Shaping a minibinder against a DUF3795 protein

The target is a DUF3795 domain-containing protein from the TACK group.

Target sequence: MSPDLKRYVGYCGLFCPSCDWRNGIIRSAAKELISILERNDELKYIAETTEAFNYEELMKALDWLATKPRCNGGSCRAGDGWSDCPVRKCCKEVGVDFCYECPKFPCEMFSTHPLFGERFISIQKEIKELGLEEWVKRQEELF

Starting binder sequence: LEYLRRRLRRLKRRFKNFPADNKNYFEAKRIIRIIDFIFNHQEMDDVEYRFVSRLLRRLERLLQ

The predicted pose of the binder on its target:
Amino acid sequence: MSPDLKRYVGYCGLFCPSCDWRNGIIRSAAKELISILERNDELKYIAETTEAFNYEELMKALDWLATKPRCNGGSCRAGDGWSDCPVRKCCKEVGVDFCYECPKFPCEMFSTHPLFGERFISIQKEIKELGLEEWVKRQEELF
Amino acid sequence: LEYLRRRLRRLKRRFKNFPADNKNYFEAKRIIRIIDFIFNHQEMDDVEYRFVSRLLRRLERLLQ
């Protein structure tokens, strides 16, 4: 395995090159919408008088998406991404590069976590079966 | 690298006039942002080069 392919795949099996958080897609969309809504301030009045939604909470949520969370192109292995990721924490403590390498895989934490679960268990098994090099090539083809 | 940047620049010019109500508008915009991020934050190894090349081909198709 000549290049360090692990820098493109998280401990959980996420393929980082396609991640909308890494690539700034989510942050940019939120910033653009904030700018549009600020130019169309009648929306605040309309939302409040029709009780459609809470304008202040919308703008607060958009600001959060525009400024946090952050990933600047590193992998979670280099400390980027979700700072409190339980999968990264566990894999580092156990000393493995992927959850499938842990003797307890698929553990209860991974299997029942709302962000991981069955989809990511399947990804882990694919990586194990195919090997990282072939798995990465397949992810590149899906785009 | 300079070849890929030149291709992206040409496709960005085509996107500038691309209708916002076209079904492909948001996917094209997303692809442009992904490539821009890669160009600005990554050294271009074989993995990134292949990924960007595939994205550029897809972008060309979306803008037709």

All structures and binding effects here are computed predictions, not experimental measurements.

The starting binder, our first working design, cannot be placed reliably on the target. What do the binder mutations F37M/Q42H/L55H do, in helix 2, the following loop and helix 3?

Result: The modelled interaction gets weaker, so the start is retained. Neither design has dependable contacts to explain the difference.

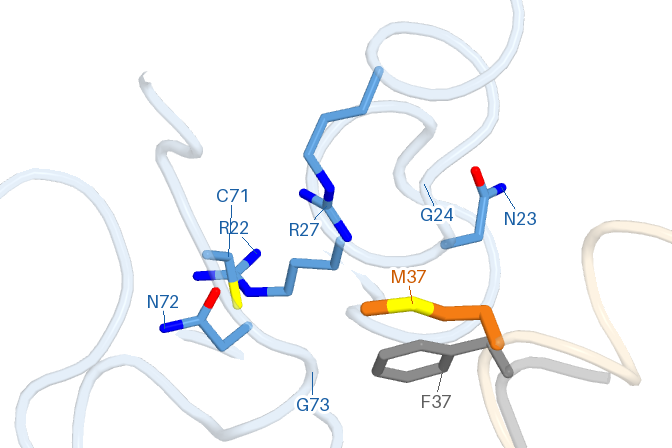
Binder mutation F37M, old side chain in gray and new in orange, with target residues including R22, N23 and N72 in blue. Each close-up shows one of several predicted models, with close polar atoms joined by dashes; the text goes by what most predictions agree on, which may be fewer bonds.

How does the binder fare with V47N/R58F, both in helix 3?

Result: The variant is expected to be a weaker binder and is dropped. Its placement is still uncertain, leaving the cause open.

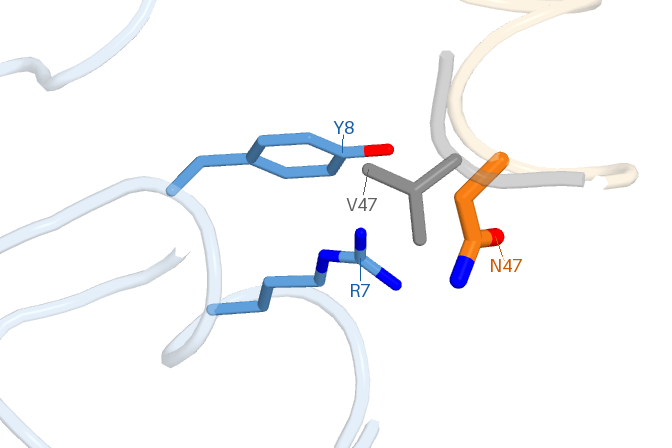
V47N near target R7 and Y8, with the old binder overlaid on the new pose.

What happens with I34M/E48N/F51W, which alter helices 2 and 3 together?

Result: The modelled interaction gets much stronger, and this becomes the working design. The binder now has a defined position. Its M34 rests against target N23 and F143, and its N48 hydrogen-bonds to target Y8. Binder W51 covers target F15, P17, S18, E140 and F143 and hydrogen-bonds to the P17 backbone. The broad indole ring plausibly anchors this largely nonpolar patch, though no mutation is tested alone.

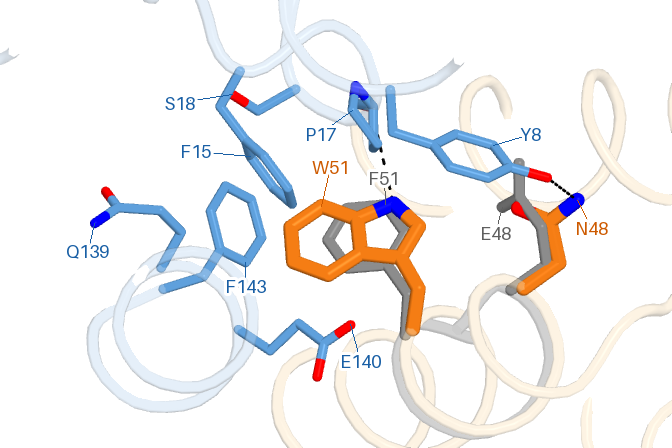
F51W/E48N with target Y8, F15, P17, E140 and F143.

Binder F37 lies against target R22, N23 and G73, while binder E27 grazes target F143 and binder R61 has no stable contact. What does E27D/F37W/R61K do?

Result: The change is computed to be unfavorable and is discarded. W37 keeps the same neighbors and adds a hydrogen bond to the target R22 backbone, but binder D27 and R58 are out of contact with target F143. Those losses may outweigh the new bond.

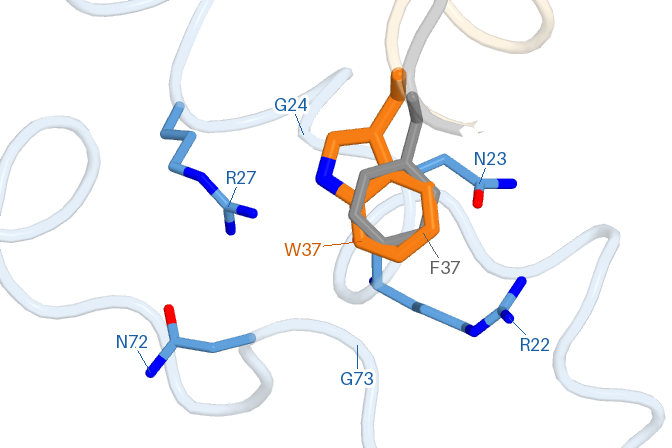
F37W with target R22, N23, N72 and G73.

Binder M34 and W51 share target F143, and binder Q42 hydrogen-bonds to target R22. What follows from M34I/Q42M/W51F?

Result: The variant is expected to be a far weaker binder and loses its defined position. Two of these mutations restore starting residues, suggesting that M34, W51 or both matter, although losing Q42 may contribute. The working design stands.

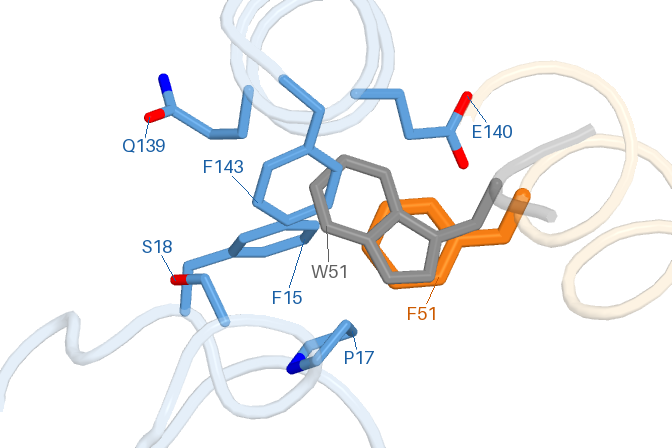
W51F with target F15, P17, S18, E140 and F143.

Along helix 3, binder N48 meets target Y8, W51 covers the nonpolar patch, and R58 contacts target F143. How does N48F/W51T/R58I compare?

Result: The modelled interaction gets much weaker, with no reliable placement, so the variant is dropped. Threonine is probably too small to replace tryptophan, and the other mutations also remove hydrogen-bonding side chains.

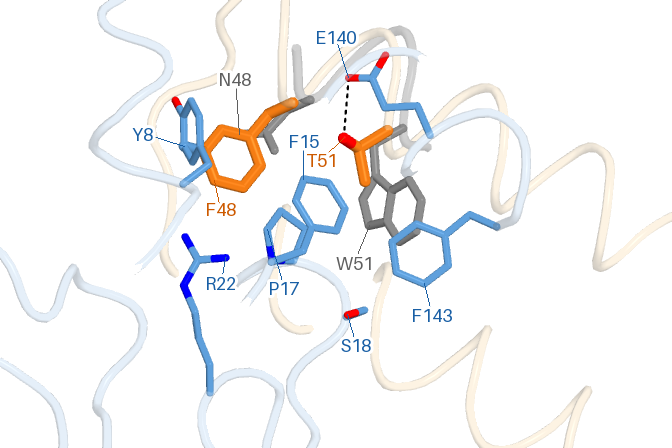
W51T/N48F with target Y8, F15, P17 and F143.

Binder V47 touches only target Y8, and the binder's loop residue A20 has no lasting contact. What is the effect of A20P/V47F?

Result: The pair is computed to be favorable and joins the working design. F47 reaches target Y8, F15, P17, V136 and E140, while P20 stays out of the interface. The larger ring likely fills space that valine leaves empty, though proline could help by stiffening its loop. The gain comes despite binder W51 losing its backbone hydrogen bond to target P17.

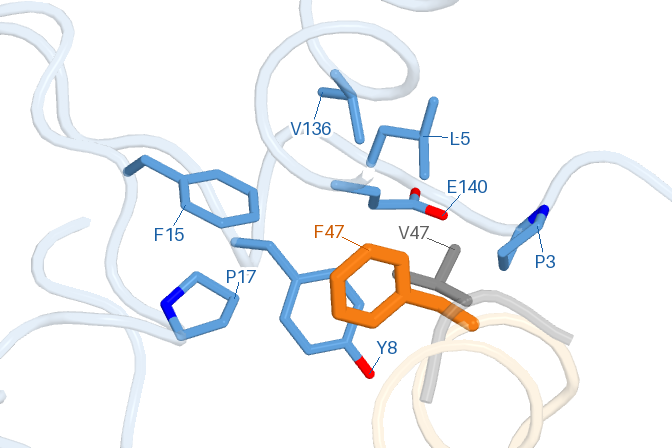
V47F with target Y8, F15, P17, V136 and E140.

In helix 1, binder K16 and N17 have no steady partners on the target. What does K16E/N17F do?

Result: The modelled interaction is essentially unchanged, and the working design stays. Neither new side chain engages the target, which probably explains the indifference.

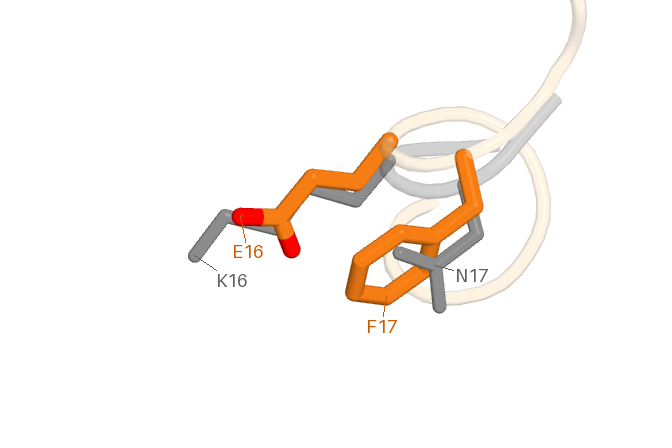
K16E/N17F, with no target residue near enough to draw.

Binder R33 forms a salt bridge with target E32 and touches I25 and S28, binder F47 sits among target Y8, F15 and P17, and binder R58 meets target F143. What about R33E/F47Q/R58A?

Result: Predicted binding is far weaker and the placement becomes uncertain, so none is kept. Likely causes include repulsion between binder E33 and target E32 and the loss of the aromatic ring at position 47.

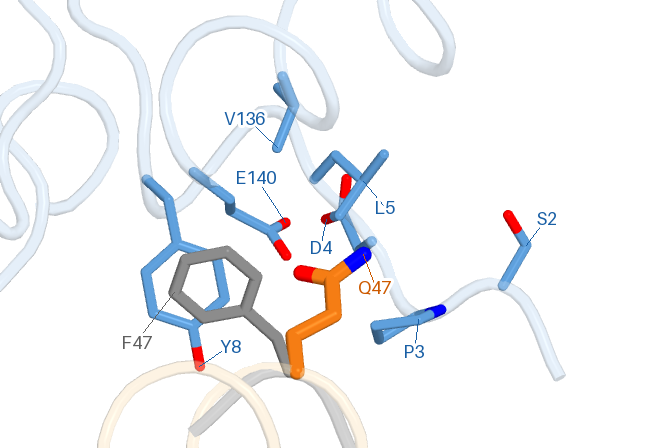
F47Q overlaid on the earlier design's pose, with target L5, Y8, V136 and E140.

Binder H41 brushes target N72, while binder Y3, L8 and E43 make no persistent contact. How does Y3E/L8F/H41N/E43P fare?

Result: The variant is expected to be a stronger binder and becomes the working design. Of the new residues, only P43 touches the target, at R7. Proline may also steady the loop before helix 3, but the other mutations could share the credit.

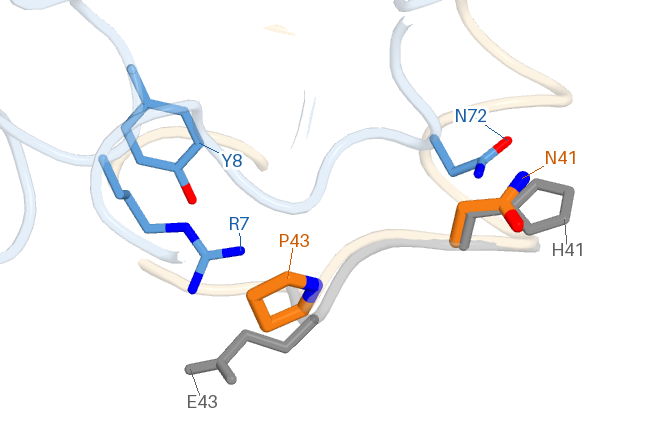
E43P/H41N with target R7, Y8 and N72.

Neither R5 nor N41 of the binder holds a target contact. What comes of R5K/N41K?

Result: The pair is computed to be about neutral and is not adopted. Consistent with that, both lysines remain outside the interface.

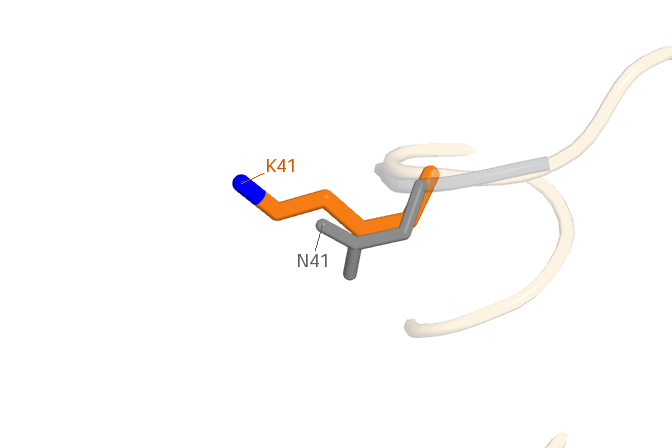
N41K, with no target residue close enough to show.

Binder K29 and R30 form salt bridges with target E32 and D20, respectively. R30 also hydrogen-bonds to the target S18 backbone, and binder Q42 to target R22 and G73. What does K29R/R30V/Q42E bring?

Result: The modelled interaction gets weaker, so the working design holds. R29 keeps its bridge, and E42 gains bridges to target R7 and R22. However, V30 touches only target I25, and binder F37 loses a contact with target N72. The new charge pairs apparently do not repay these losses.

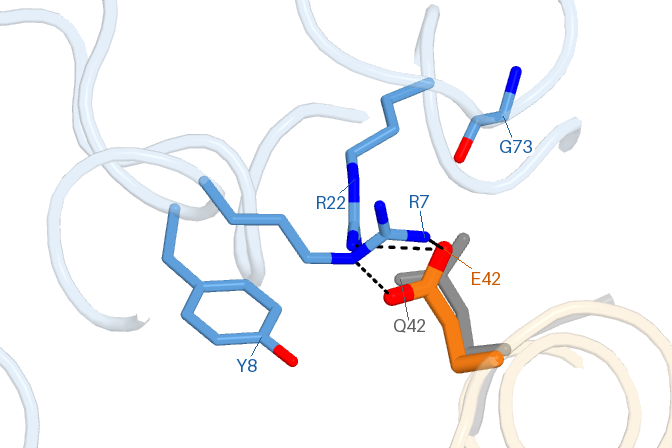
Q42E with target R7, Y8, R22 and G73.

Binder F37 lies against target R22, N23, N72 and G73, binder R54 hydrogen-bonds to the target E140 backbone, and binder L55 touches target F143. What happens with F37R/R54N/L55M?

Result: The set is computed to be strongly unfavorable and is rejected. No dependable pose remains. Arginine may be repelled by target R22, and asparagine may be too short to reach target E140.

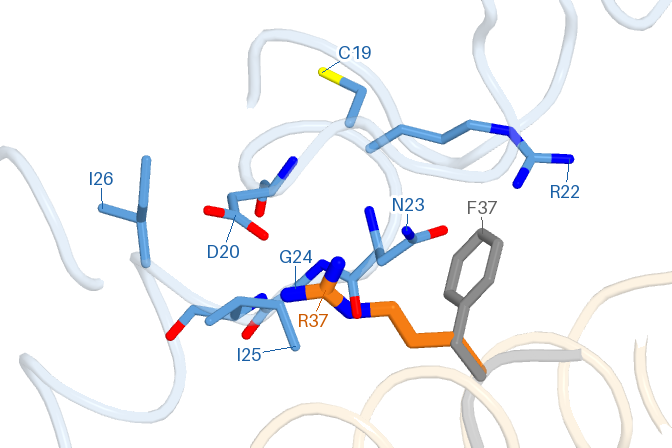
F37R overlaid on the earlier design's pose, with target D20, R22, N23 and I25.

Binder M34 and F37 share target N23, binder P43 meets target R7, and binder W51 spans the nonpolar patch. How does M34Y/F37Y/P43W/W51M compare?

Result: The variant is expected to be a much weaker binder and is set aside. Both tyrosines hydrogen-bond to the target backbone, and binder D45 gains a salt bridge to target R7. Yet W43 has no stable contact, M51 retains only target F143, and binder I31 and F47 lose target F143 and V136, respectively. Extra polar bonds seem a poor exchange for this packing.

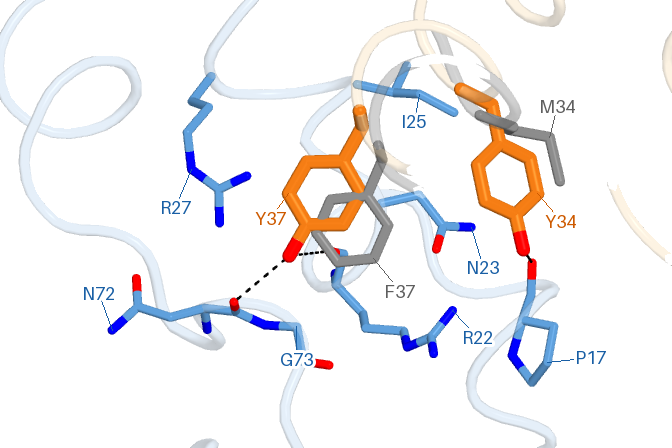
F37Y/M34Y with target P17, R22, N23, N72 and G73.

Binder F47 now contacts target L5, Y8, F15, P17, V136 and E140, and binder R50 forms a salt bridge with that same E140. What does F47M/R50N do?

Result: The modelled interaction gets far weaker, and the pair is dropped. M47 keeps all those neighbors except E140, which N50 only skims. The lost salt bridge, the lost ring or both are likely responsible.

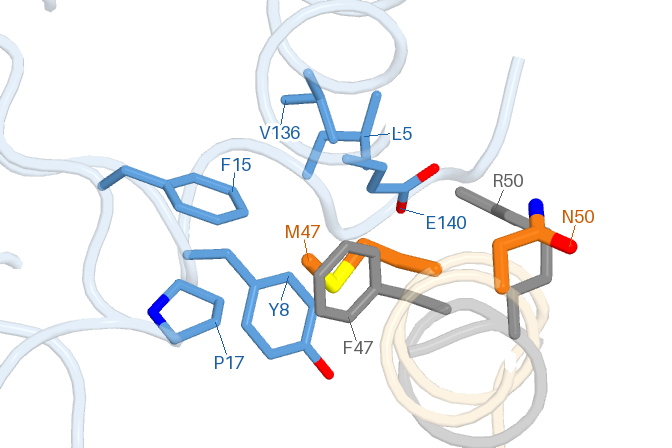
F47M/R50N with target L5, Y8, F15, P17, V136 and E140.

With binder F37 beside target R22 and N23, and binder L55 against target F143, what is the effect of F37L/L55Y?

Result: The change is computed to be very unfavorable and is not kept. The binder can no longer be placed with confidence. Leucine may cover too little surface, or tyrosine may crowd target F143.

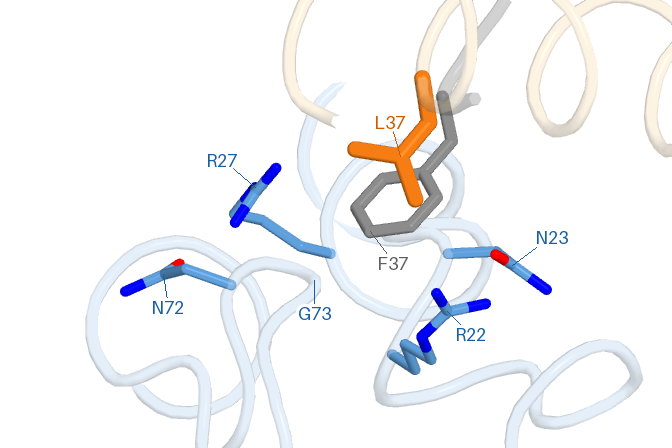
F37L with target R22, N23, N72 and G73.

Binder K29 pairs with target E32, while binder F47 and N48 both meet target Y8. How does K29H/F47I/N48L fare?

Result: A far weaker binder is expected, with no settled placement, so the working design stays. Histidine is mostly uncharged, isoleucine lacks a ring, and a leucine side chain cannot hydrogen-bond, so each could contribute.

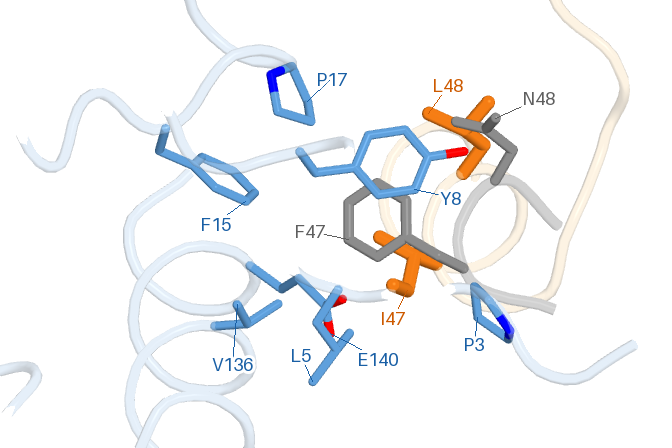
F47I/N48L with target L5, Y8, F15, P17 and V136.

Binder E27 lightly touches target F143, and binder F37 rests on target R22, N23, N72 and G73. What follows from E27F/F37D?

Result: The modelled interaction gets weaker, and the variant is discarded. Binder F27 and R30 now lean on target F143, but binder R58 leaves it. D37 keeps only target N23, and binder Q42 loses its bond to target G73. A ring gained at position 27 apparently cannot replace the one lost at 37.

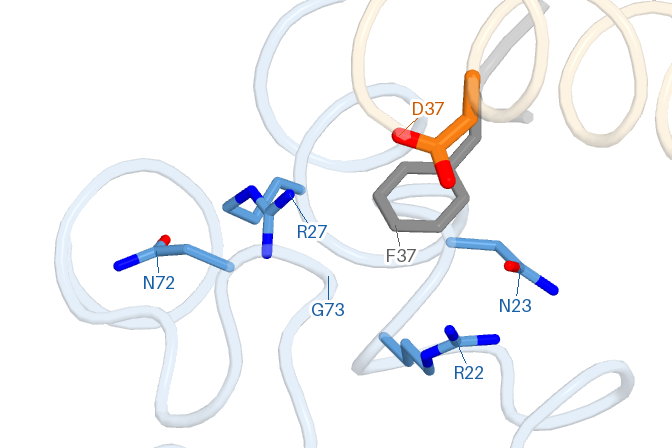
F37D with target R22, N23, N72 and G73.

The best design overall carries Y3E/L8F/A20P/I34M/H41N/E43P/V47F/E48N/F51W. It has a confidently modelled interface and is expected to be a much stronger binder than the start.

Final binder sequence: LEELRRRFRRLKRRFKNFPPDNKNYFEAKRIIRMIDFIFNNQPMDDFNYRWVSRLLRRLERLLQ

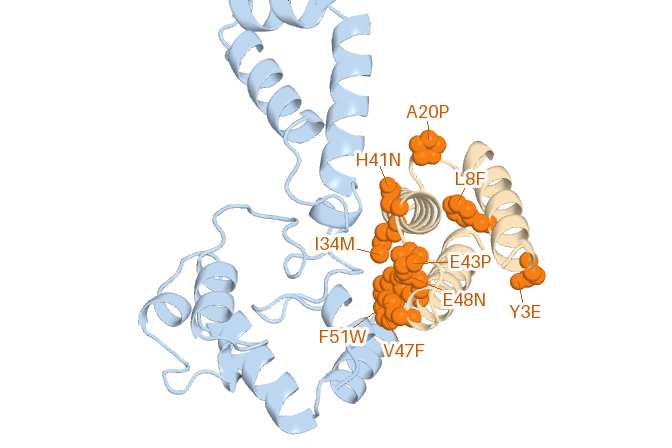
The final complex, with the target in pale blue, the binder in pale orange and side chains that differ from the start as orange spheres.

Against this target, the predictions favor large aromatic side chains on binder helix 3: phenylalanine at 47 against target L5, Y8, F15, P17 and V136, and tryptophan at 51 reaching across to target F143. Nonpolar binder residues I31, M34 and L55 also meet F143, as does binder R58. On helix 2, they favor phenylalanine at 37 against target R22, N23, N72 and G73. Every variant replacing it fares worse, though always alongside other mutations.

Around this core, the predictions favor positive binder residues facing acidic target ones: K29 and R33 at E32, R30 at D20, and R50 and R54 at E140. They also favor keeping hydrogen bonds from binder D45 and N48 to target Y8 and from binder Q42 to target R22 and G73, with binder P43 beside target R7. They disfavor shrinking the core aromatics, removing or reversing those positive charges, and trading broad packing for extra polar bonds.